# What does this methionine sulfoxide reductase surface ask of a two-helix binder?

The surface to cover here is a mixed one. A greasy patch of leucine, alanine and phenylalanine sits on the target's helices, positively charged arginines and a lysine lie around it, and a loop with a small glycine-containing stretch runs along one side. The target is peptide-methionine (R)-S-oxide reductase from Cafeteria roenbergensis, possibly just one domain of it. Enzymes of this family repair oxidized methionine.

The structures and the outcomes below all come from computation, so read every statement about binding as a prediction, not a measurement.

Target sequence: MAADRAAVSASGFDLTPMREEDLAATAERLTPLQRRVNFSGGTEGAFTGASLKETRKGTYVSAVSGVPLFRSDAKFDSGTGWPSFFAPIDPEHVKEVPDRRGGLVRIEVVDAKSGAHLGHRCKDATTPSGQRYCMNSASLRFIPDGEELPVKPVA

Starting binder, 69 residues: SEEEEEAEELAEELEEHAEALAELIEKLAGTAEEMEENGVSEKTENEAFLIVFQMRRIKIAMEEILARM

Predicted structure:
């Protein structure tokens, strides 16, 4: 079936929700930490994530869907112990939802295609966008510039 | 208006349901982690994580409805 045009992002990526069998195959290839973070909303330990120390130019894609999420140019050292970005590649590639636990409202950020948990967003006046996306490395996969992205635009 | 008040009451009810779902998701995620830590088969623990994930996707959909109200 052809993708619904309403499900294609402004940058041309297919955001049709992943099928159950594709999610099951993904669960088999993820590590235990990746499953806890992406599927259950867990948070990796501060200062432990592989993407924290990544300094090459490239693209961070969803570990679950492969959809591109952040460019290295938007990455900065926030001092929090988690990879931090000030803007996504395409705001349609993420969804932002209230996280209502504990009586505090935080803004959870999820992969728009799969629903996988990525992390949280907060305001940060020190960044060019006024925003800070604090992401789990376990939700990301780094693709260096010059290598093909796992998912290509459909248009 | 009365229509606006009724919509607000329904939104509050949906918010309460989303909170209850978030609590249940958290408990089920803990159970899935216990399966993982206690060496339950990889197939079974993956199925538990996928159930948690489906519940999270439902909660996201509820939040999207709330945002439009």
């Amino acid at each position: 079936m052809a993708a619904d045009r309403a499900a294609v992002s402004a940058s041309g990526f297919d955001l049709t929700p992943m099928r159950e069998e594709d999610l099951a195959a993904t669960a088999e290839r993820l590590t235990p930490l990746q499953r806890r973070v992406n599927f259950s909303g867990g948070t990796e330990g501060a200062f432990t994530g592989a993407s924290l120390k990544e300094t090459r130019k490239g693209t961070y894609v969803s570990a679950v869907s492969g959809v591109p999420l952040f460019r290295s140019d938007a990455k900065f050292d926030s001092g929090t112990g988690w990879p931090s970005f000030f803007a996504p590649i395409d705001p349609e590639h993420v969804k932002e939802v209230p996280d209502r636990r504990g009586g505090l409202v935080r803004i959870e950020v999820v992969d728009a295609k799969s629903g996988a948990h990525l992390g949280h967003r907060c305001k940060d006046a020190t960044t060019p966008s006024g925003q800070r996306y604090c992401m789990n490395s376990a939700s990301l996969r780094f693709i260096p510039d010059g290598e093909e992205l796992p998912v290509k635009p459909v248009a | 208006s009365e229509e606006e008040e009724e919509a607000e009451e329904l939104a509050e009810e949906l918010e309460e349901h989303a909170e209850a779902l978030a609590e249940l998701i958290e408990k089920l995620a803990g159970t899935a982690e216990e399966m993982e830590e206690n060496g339950v088969s990889e197939k079974t623990e993956n199925e538990a994580f996928l159930i948690v994930f489906q519940m999270r996707r439902i909660k996201i959909a509820m939040e999207e409805i709330l945002a439009r109200m």

The binder places two helices against the target. In the starting model, helix 2 did most of the greasy work: its L50 and F53 covered target residues L23 and F39, with V52 next to target S40 and I60 on target V110. Acidic residues on both helices faced target K95, R36, R100 and R101. Each step below was compared with the running best, which at first was the starting binder.

## E to P at position 42, R to F at position 56

Both positions are on helix 2. E42 made only slight contact with target E28 and R35, while R56 lay against target S40 and formed a salt bridge with target E108. Assessed together, the two mutations were predicted to perform about like the running best, so neither was kept. P42 had no steady target contact, but F56 spread over F39, S40, G41, E108, V110 and H117. That broad aromatic contact may have made up for the lost charge pair.

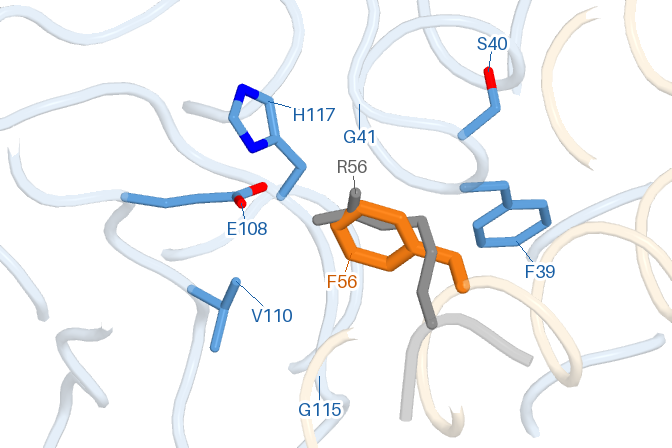
R to F at position 56, with target residues F39, S40, G41, E108, V110, G115 and H117; the old side chain is gray, the new one orange and the target blue. In every panel, a dashed line is a polar contact in that particular model; the discussion ignores those that don't recur across predictions.

## E to D at position 19, N to M at position 46

E19, on helix 1, rested on target R100. N46, on helix 2, touched target A27 and R35 and hydrogen-bonded to R35. With both mutations in place, predicted binding rose, and the pair became part of the running best. D19 now formed a salt bridge with R100, and M46 reached A27, E28 and R35. Methionine's long, greasy side chain probably suits A27 better than asparagine does, though the two contributions can't be separated.

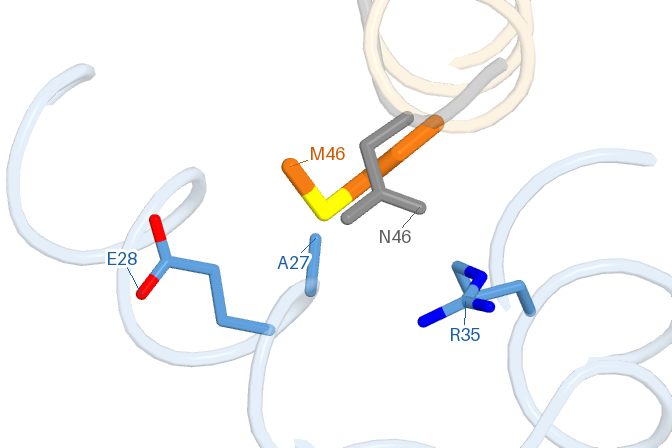
N to M at position 46, with target residues A27, E28 and R35.

## E to P at position 64

E64, near the end of helix 2, paired its negative charge with target K95. The binder bearing this single mutation was predicted to engage the target less tightly than the running best, and E64 stayed. P64 touched nothing steadily on the target, and the helix 1 contacts from E15 and D19 to R100 disappeared too. The simplest inference is that proline has no charge to offer the lysine.

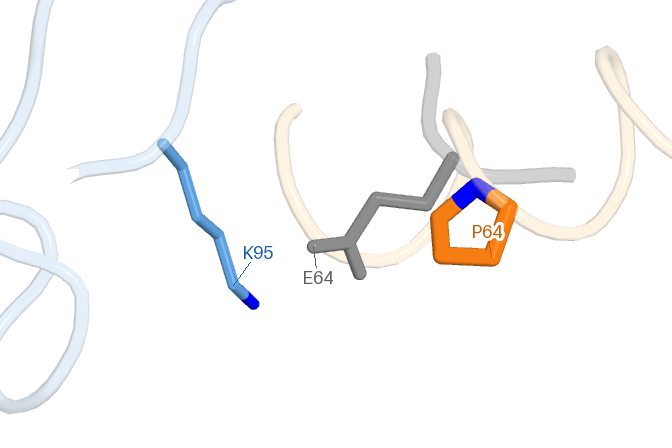
E to P at position 64, with target residue K95.

## F to S at position 53, R to P at position 57

F53, on helix 2, spanned the greasy patch and the loop beside it, touching target L23, F39, S114, G115 and A116. R57, on the same helix, hydrogen-bonded to the backbone of target M18. Assessed as a pair, these mutations were predicted to fall far below the running best, and they were dropped. S53 kept only F39, P57 had no steady target contact, and L50 lost L23. Serine is small and polar, so it probably fills a greasy patch poorly, but each mutation's share is unknown.

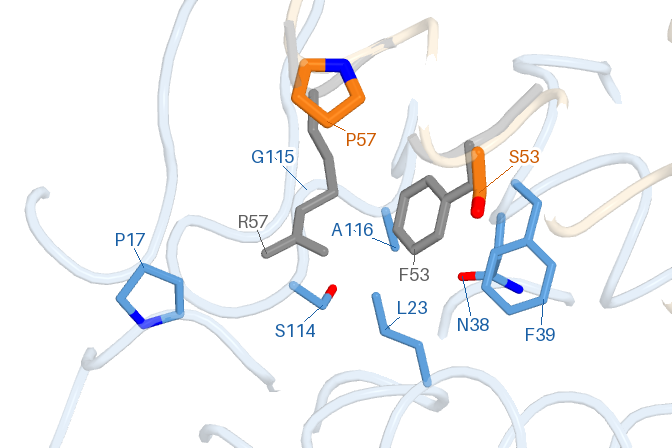
F to S at position 53 and R to P at position 57, with target residues P17, L23, N38, F39, S114, G115 and A116.

## E to H at position 26, E to A at position 63

E26, on helix 1, made marginal contact with target R101. E63, on helix 2, lay along target V97 and P98 and formed a salt bridge with target R100. With both mutations in place, predicted binding fell, and the running best was unchanged. H26 touched R101 as lightly as before, whereas A63 kept only a trace of V97. Alanine is short and uncharged, so losing the salt bridge may be part of the story.

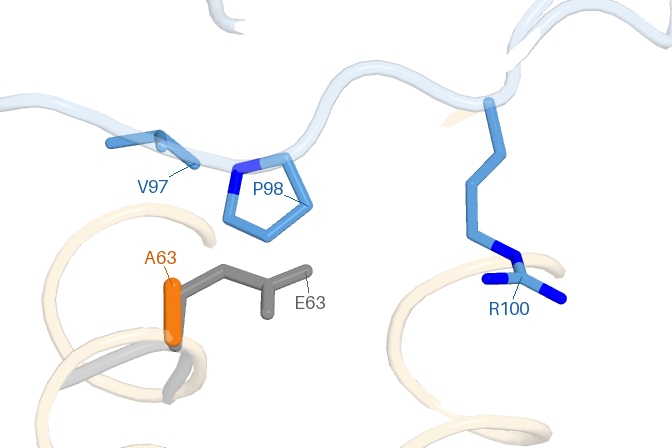
E to A at position 63, with target residues V97, P98 and R100.

## E to Y at position 26, I to L at position 60

E26 again started from its light contact with target R101. I60, on helix 2, touched target V110 and G115. The binder bearing both mutations was predicted to engage the target about as tightly as the running best, and was not carried forward. Y26 made fuller contact with R101, and L60 covered V97 and V110 but left G115. Leucine and isoleucine are similar in size and greasiness, which may be why little changed.

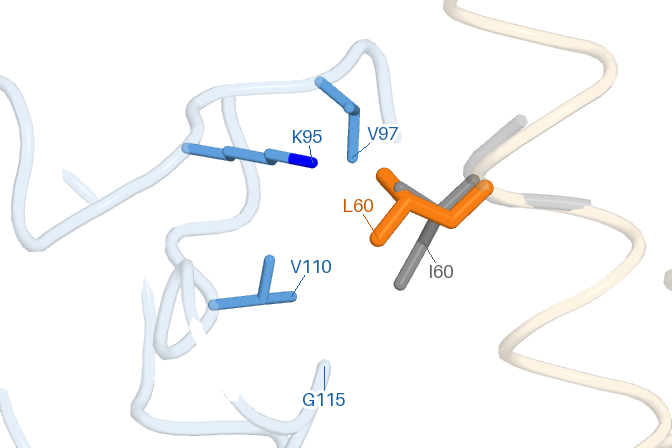
I to L at position 60, with target residues K95, V97, V110 and G115.

## E to K at position 36

E36, toward the far end of helix 1, rested against target P32. Assessed alone, this charge reversal was predicted to perform about like the running best, and E36 was retained. K36 made no steady contact with the target. The lost contact was with an uncharged proline, so the charge at this position probably mattered little.

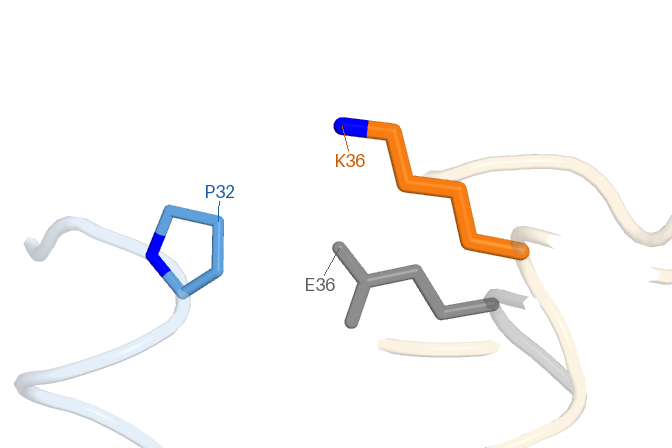
E to K at position 36, with target residue P32.

## L to I at position 50, R to E at position 57

L50, on helix 2, covered target L23, A24, A27 and F39, and R57 held its hydrogen bond to the backbone of target M18. With both mutations in place, predicted binding fell sharply, and both were rejected. I50 kept most of the greasy contact, trading A27 for E20, while E57 only grazed S114. The lost hydrogen bond may have contributed, but the contacts don't fully explain so large a drop.

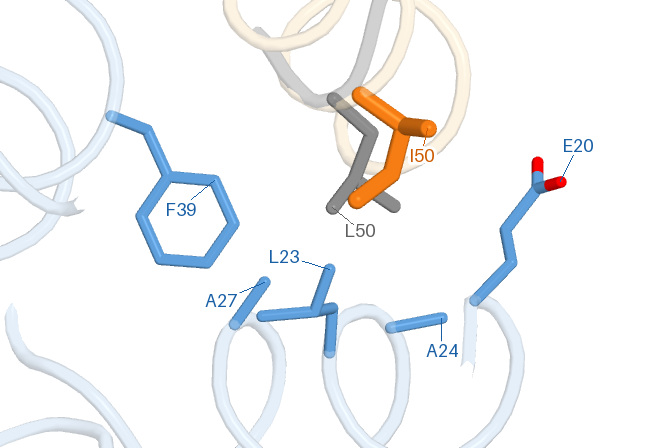
L to I at position 50, with target residues E20, L23, A24, A27 and F39.

## D to W at position 19, E to A at position 33

D19 carried the salt bridge with target R100, and E33, also on helix 1, lay against target R36. The binder bearing both mutations was predicted to engage the target about as tightly as the running best, and neither was adopted. W19 covered R100 and L104, while A33 hardly reached R36. A large aromatic ring can also sit well against an arginine, which may have offset the lost charge.

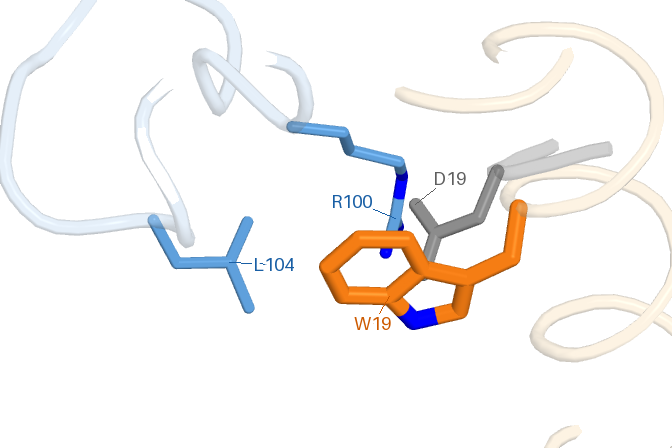
D to W at position 19, with target residues R100 and L104.

## V to Y at position 52

V52, on helix 2, sat against target S40. Assessed on its own, this mutation was predicted to perform far worse than the running best, and V52 stayed. Y52 made only faint contact with F39 and S40, even though D19, E42 and R56 each picked up a contact elsewhere. Tyrosine is much bulkier than valine, so it may simply not have fitted here.

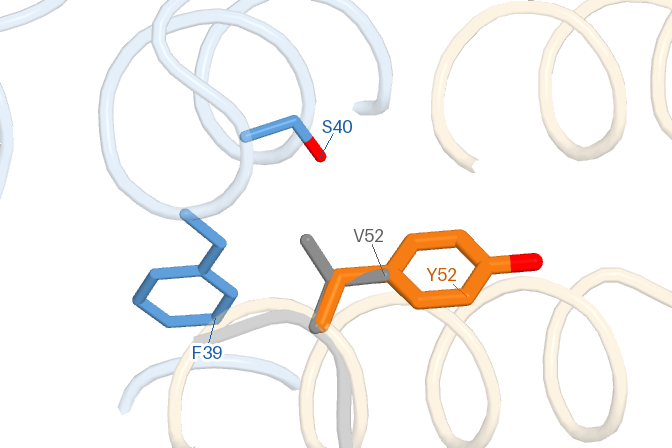
V to Y at position 52, with target residues F39 and S40.

## A to G at position 29, R to M at position 57

A29, on helix 1, only brushed target S40, and R57 again held the backbone of target M18. With both mutations in place, predicted binding dropped a long way, and the running best stood. Neither new residue could be placed reliably in the model, so the contacts say little. Methionine's side chain cannot make arginine's hydrogen bond, which is one plausible factor.

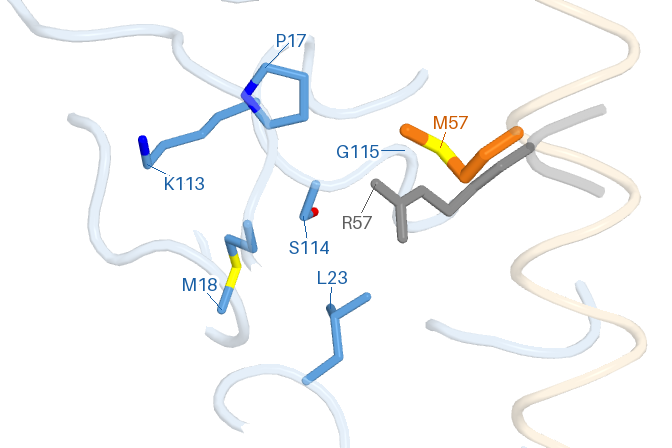
R to M at position 57, with target residues P17, M18, L23, K113, S114 and G115.

## E to K at position 15, E to I at position 63

E15, on helix 1, rested on target R100. E63 touched target V97 and P98 and paired with R100. The binder bearing both mutations was predicted to engage the target about as tightly as the running best, which was left as it was. K15 lost its target contact, and I63 kept P98 but gave up the salt bridge. Isoleucine's greasy contact with the proline may have compensated for the missing charge.

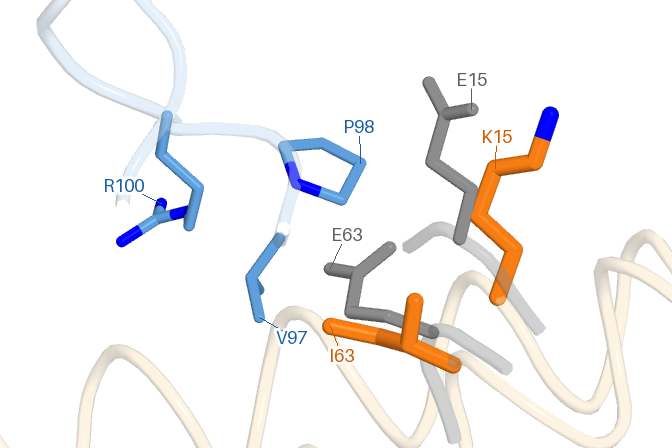
E to I at position 63 and E to K at position 15, with target residues V97, P98 and R100.

## Q to L at position 54, E to D at position 63

Q54, on helix 2, hydrogen-bonded to target E20, and E63 again had V97, P98 and its salt bridge with R100. Assessed together, these mutations were predicted to underperform the running best, and they were set aside. L54 still touched E20 but without the hydrogen bond. D63 kept the salt bridge yet lost V97 and P98, perhaps because aspartate is shorter. L50 also lost A27 and F39, so no single cause stands out.

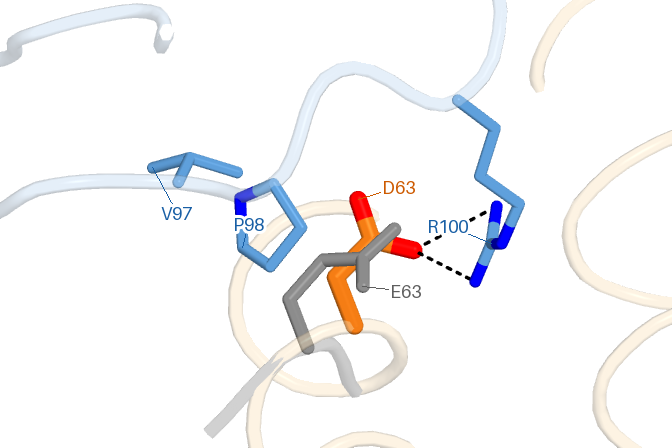
E to D at position 63, with target residues V97, P98 and R100.

## A to V at position 18, F to W at position 53

A18, on helix 1, barely met target R100. F53 still covered target L23, F39, S114, G115 and A116. With both mutations in place, predicted binding fell heavily, and neither went forward. V18 changed little at R100. W53 touched E20, L23 and F39 and hydrogen-bonded to the backbone of S114, but L50 lost A27 and I60 lost G115. Tryptophan's extra bulk may have disturbed those neighbors.

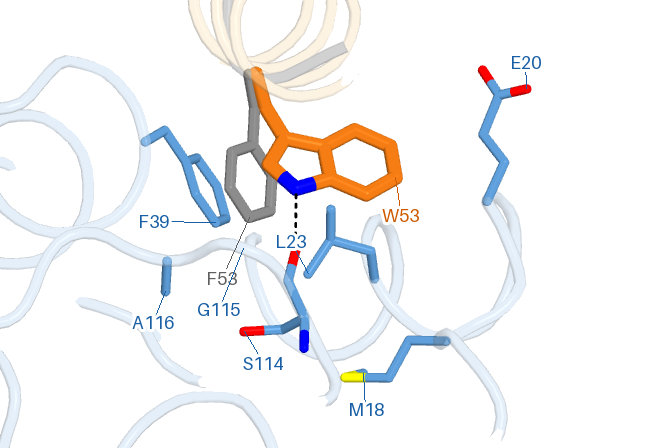
F to W at position 53, with target residues M18, E20, L23, F39, S114, G115 and A116.

## I to F at position 60, E to K at position 64

I60 touched target V110 and G115, and E64 paired with target K95. The binder bearing both mutations was predicted to engage the target less tightly than the running best, so both were discarded. F60 covered V97 and V110, but K64 put a positive charge near the positive K95. That repulsion is a likely contributor, although the effect of F60 wasn't isolated.

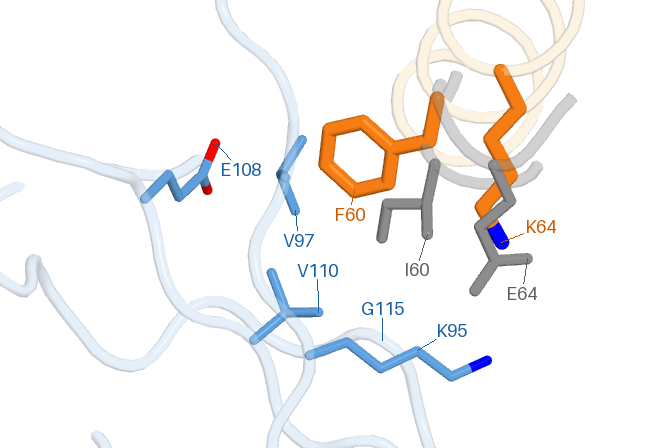
I to F at position 60 and E to K at position 64, with target residues K95, V97, E108, V110 and G115.

## E to S at position 42, L to A at position 50

In the running best, E42 formed a salt bridge with target R35, and L50 covered target L23, A24, A27 and F39. Assessed as a pair, the mutations were predicted to perform far worse than the running best, and were not kept. Neither S42 nor A50 held any steady target contact. Alanine is probably too small to fill the greasy patch that leucine covered, though the lost charge at position 42 may also count.

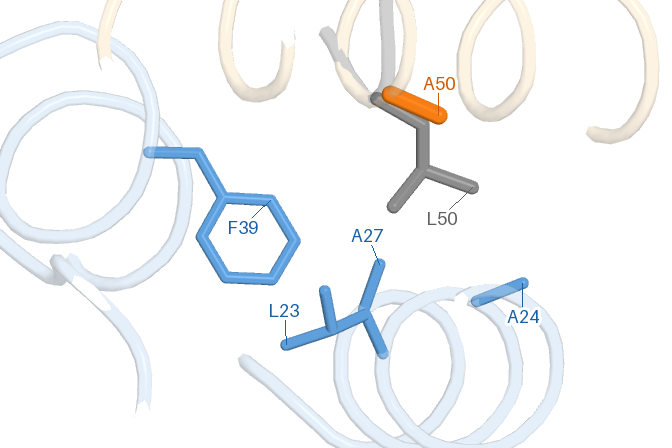
L to A at position 50, with target residues L23, A24, A27 and F39.

## F to L at position 53

F53 was in its usual place against target L23, F39, S114, G115 and A116. With this single mutation in place, predicted binding rose, and L53 joined the running best. L53 kept L23 and F39 but let go of the loop, while R56 gained H117 and a hydrogen bond to the backbone of G115. Leucine is greasy but smaller than phenylalanine, which may suit this spot better.

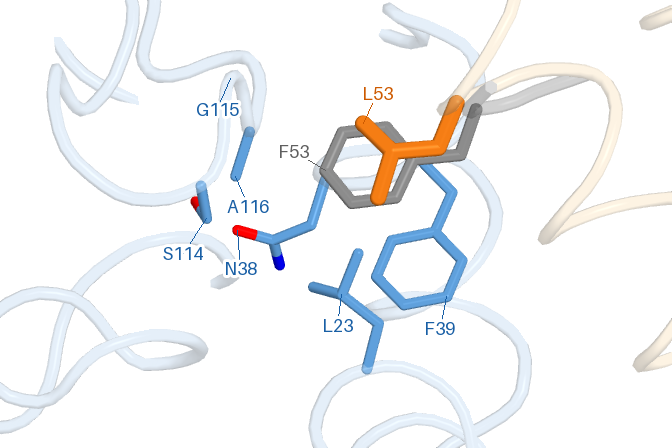
F to L at position 53, with target residues L23, N38, F39, S114, G115 and A116.

## The overall best

The last running best is the overall best. It carries D19, M46 and L53, and is predicted to bind better than the starting binder.

Final binder: SEEEEEAEELAEELEEHADALAELIEKLAGTAEEMEENGVSEKTEMEAFLIVLQMRRIKIAMEEILARM

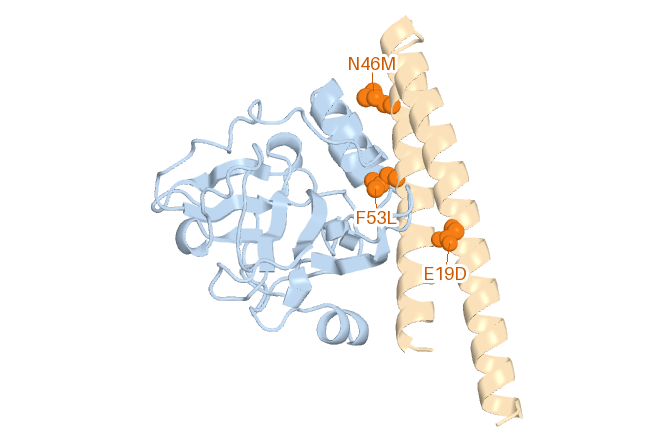
The whole final complex, with the target pale blue, the binder pale orange and the side chains that differ from the start as orange spheres.

## What this target wants from a binder

The predictions favor a greasy stripe on helix 2. Position 53 wants a mid-sized greasy side chain: leucine beat phenylalanine in a clean comparison, while serine and tryptophan did badly in pairs. Leucine is the safe choice at 50, since isoleucine and alanine both came with large losses, each alongside another mutation. Keep valine at 52 rather than tyrosine. At 60, isoleucine or leucine looks suitable, and phenylalanine remains unresolved. Methionine at 46 is favored, but it was tested only together with D19.

Around that stripe, match the target's positive charges selectively. Glutamate at 64 faces K95, and both proline and lysine there went with weaker predicted binding, the lysine only in a pair. At 63, glutamate is a sound default, though isoleucine was tolerated in a pair. Position 19 accepted aspartate or tryptophan opposite R100, and position 36 tolerated a charge reversal, so not every acidic residue is essential.

Keep arginine at 57, with its hydrogen bond to the backbone of M18. Proline, glutamate and methionine there all came with large predicted losses, but always beside a second mutation, so its own weight is still open. Above all, the predictions favor avoiding small or polar replacements at 50 and 53, tyrosine at 52, and positive charge beside K95.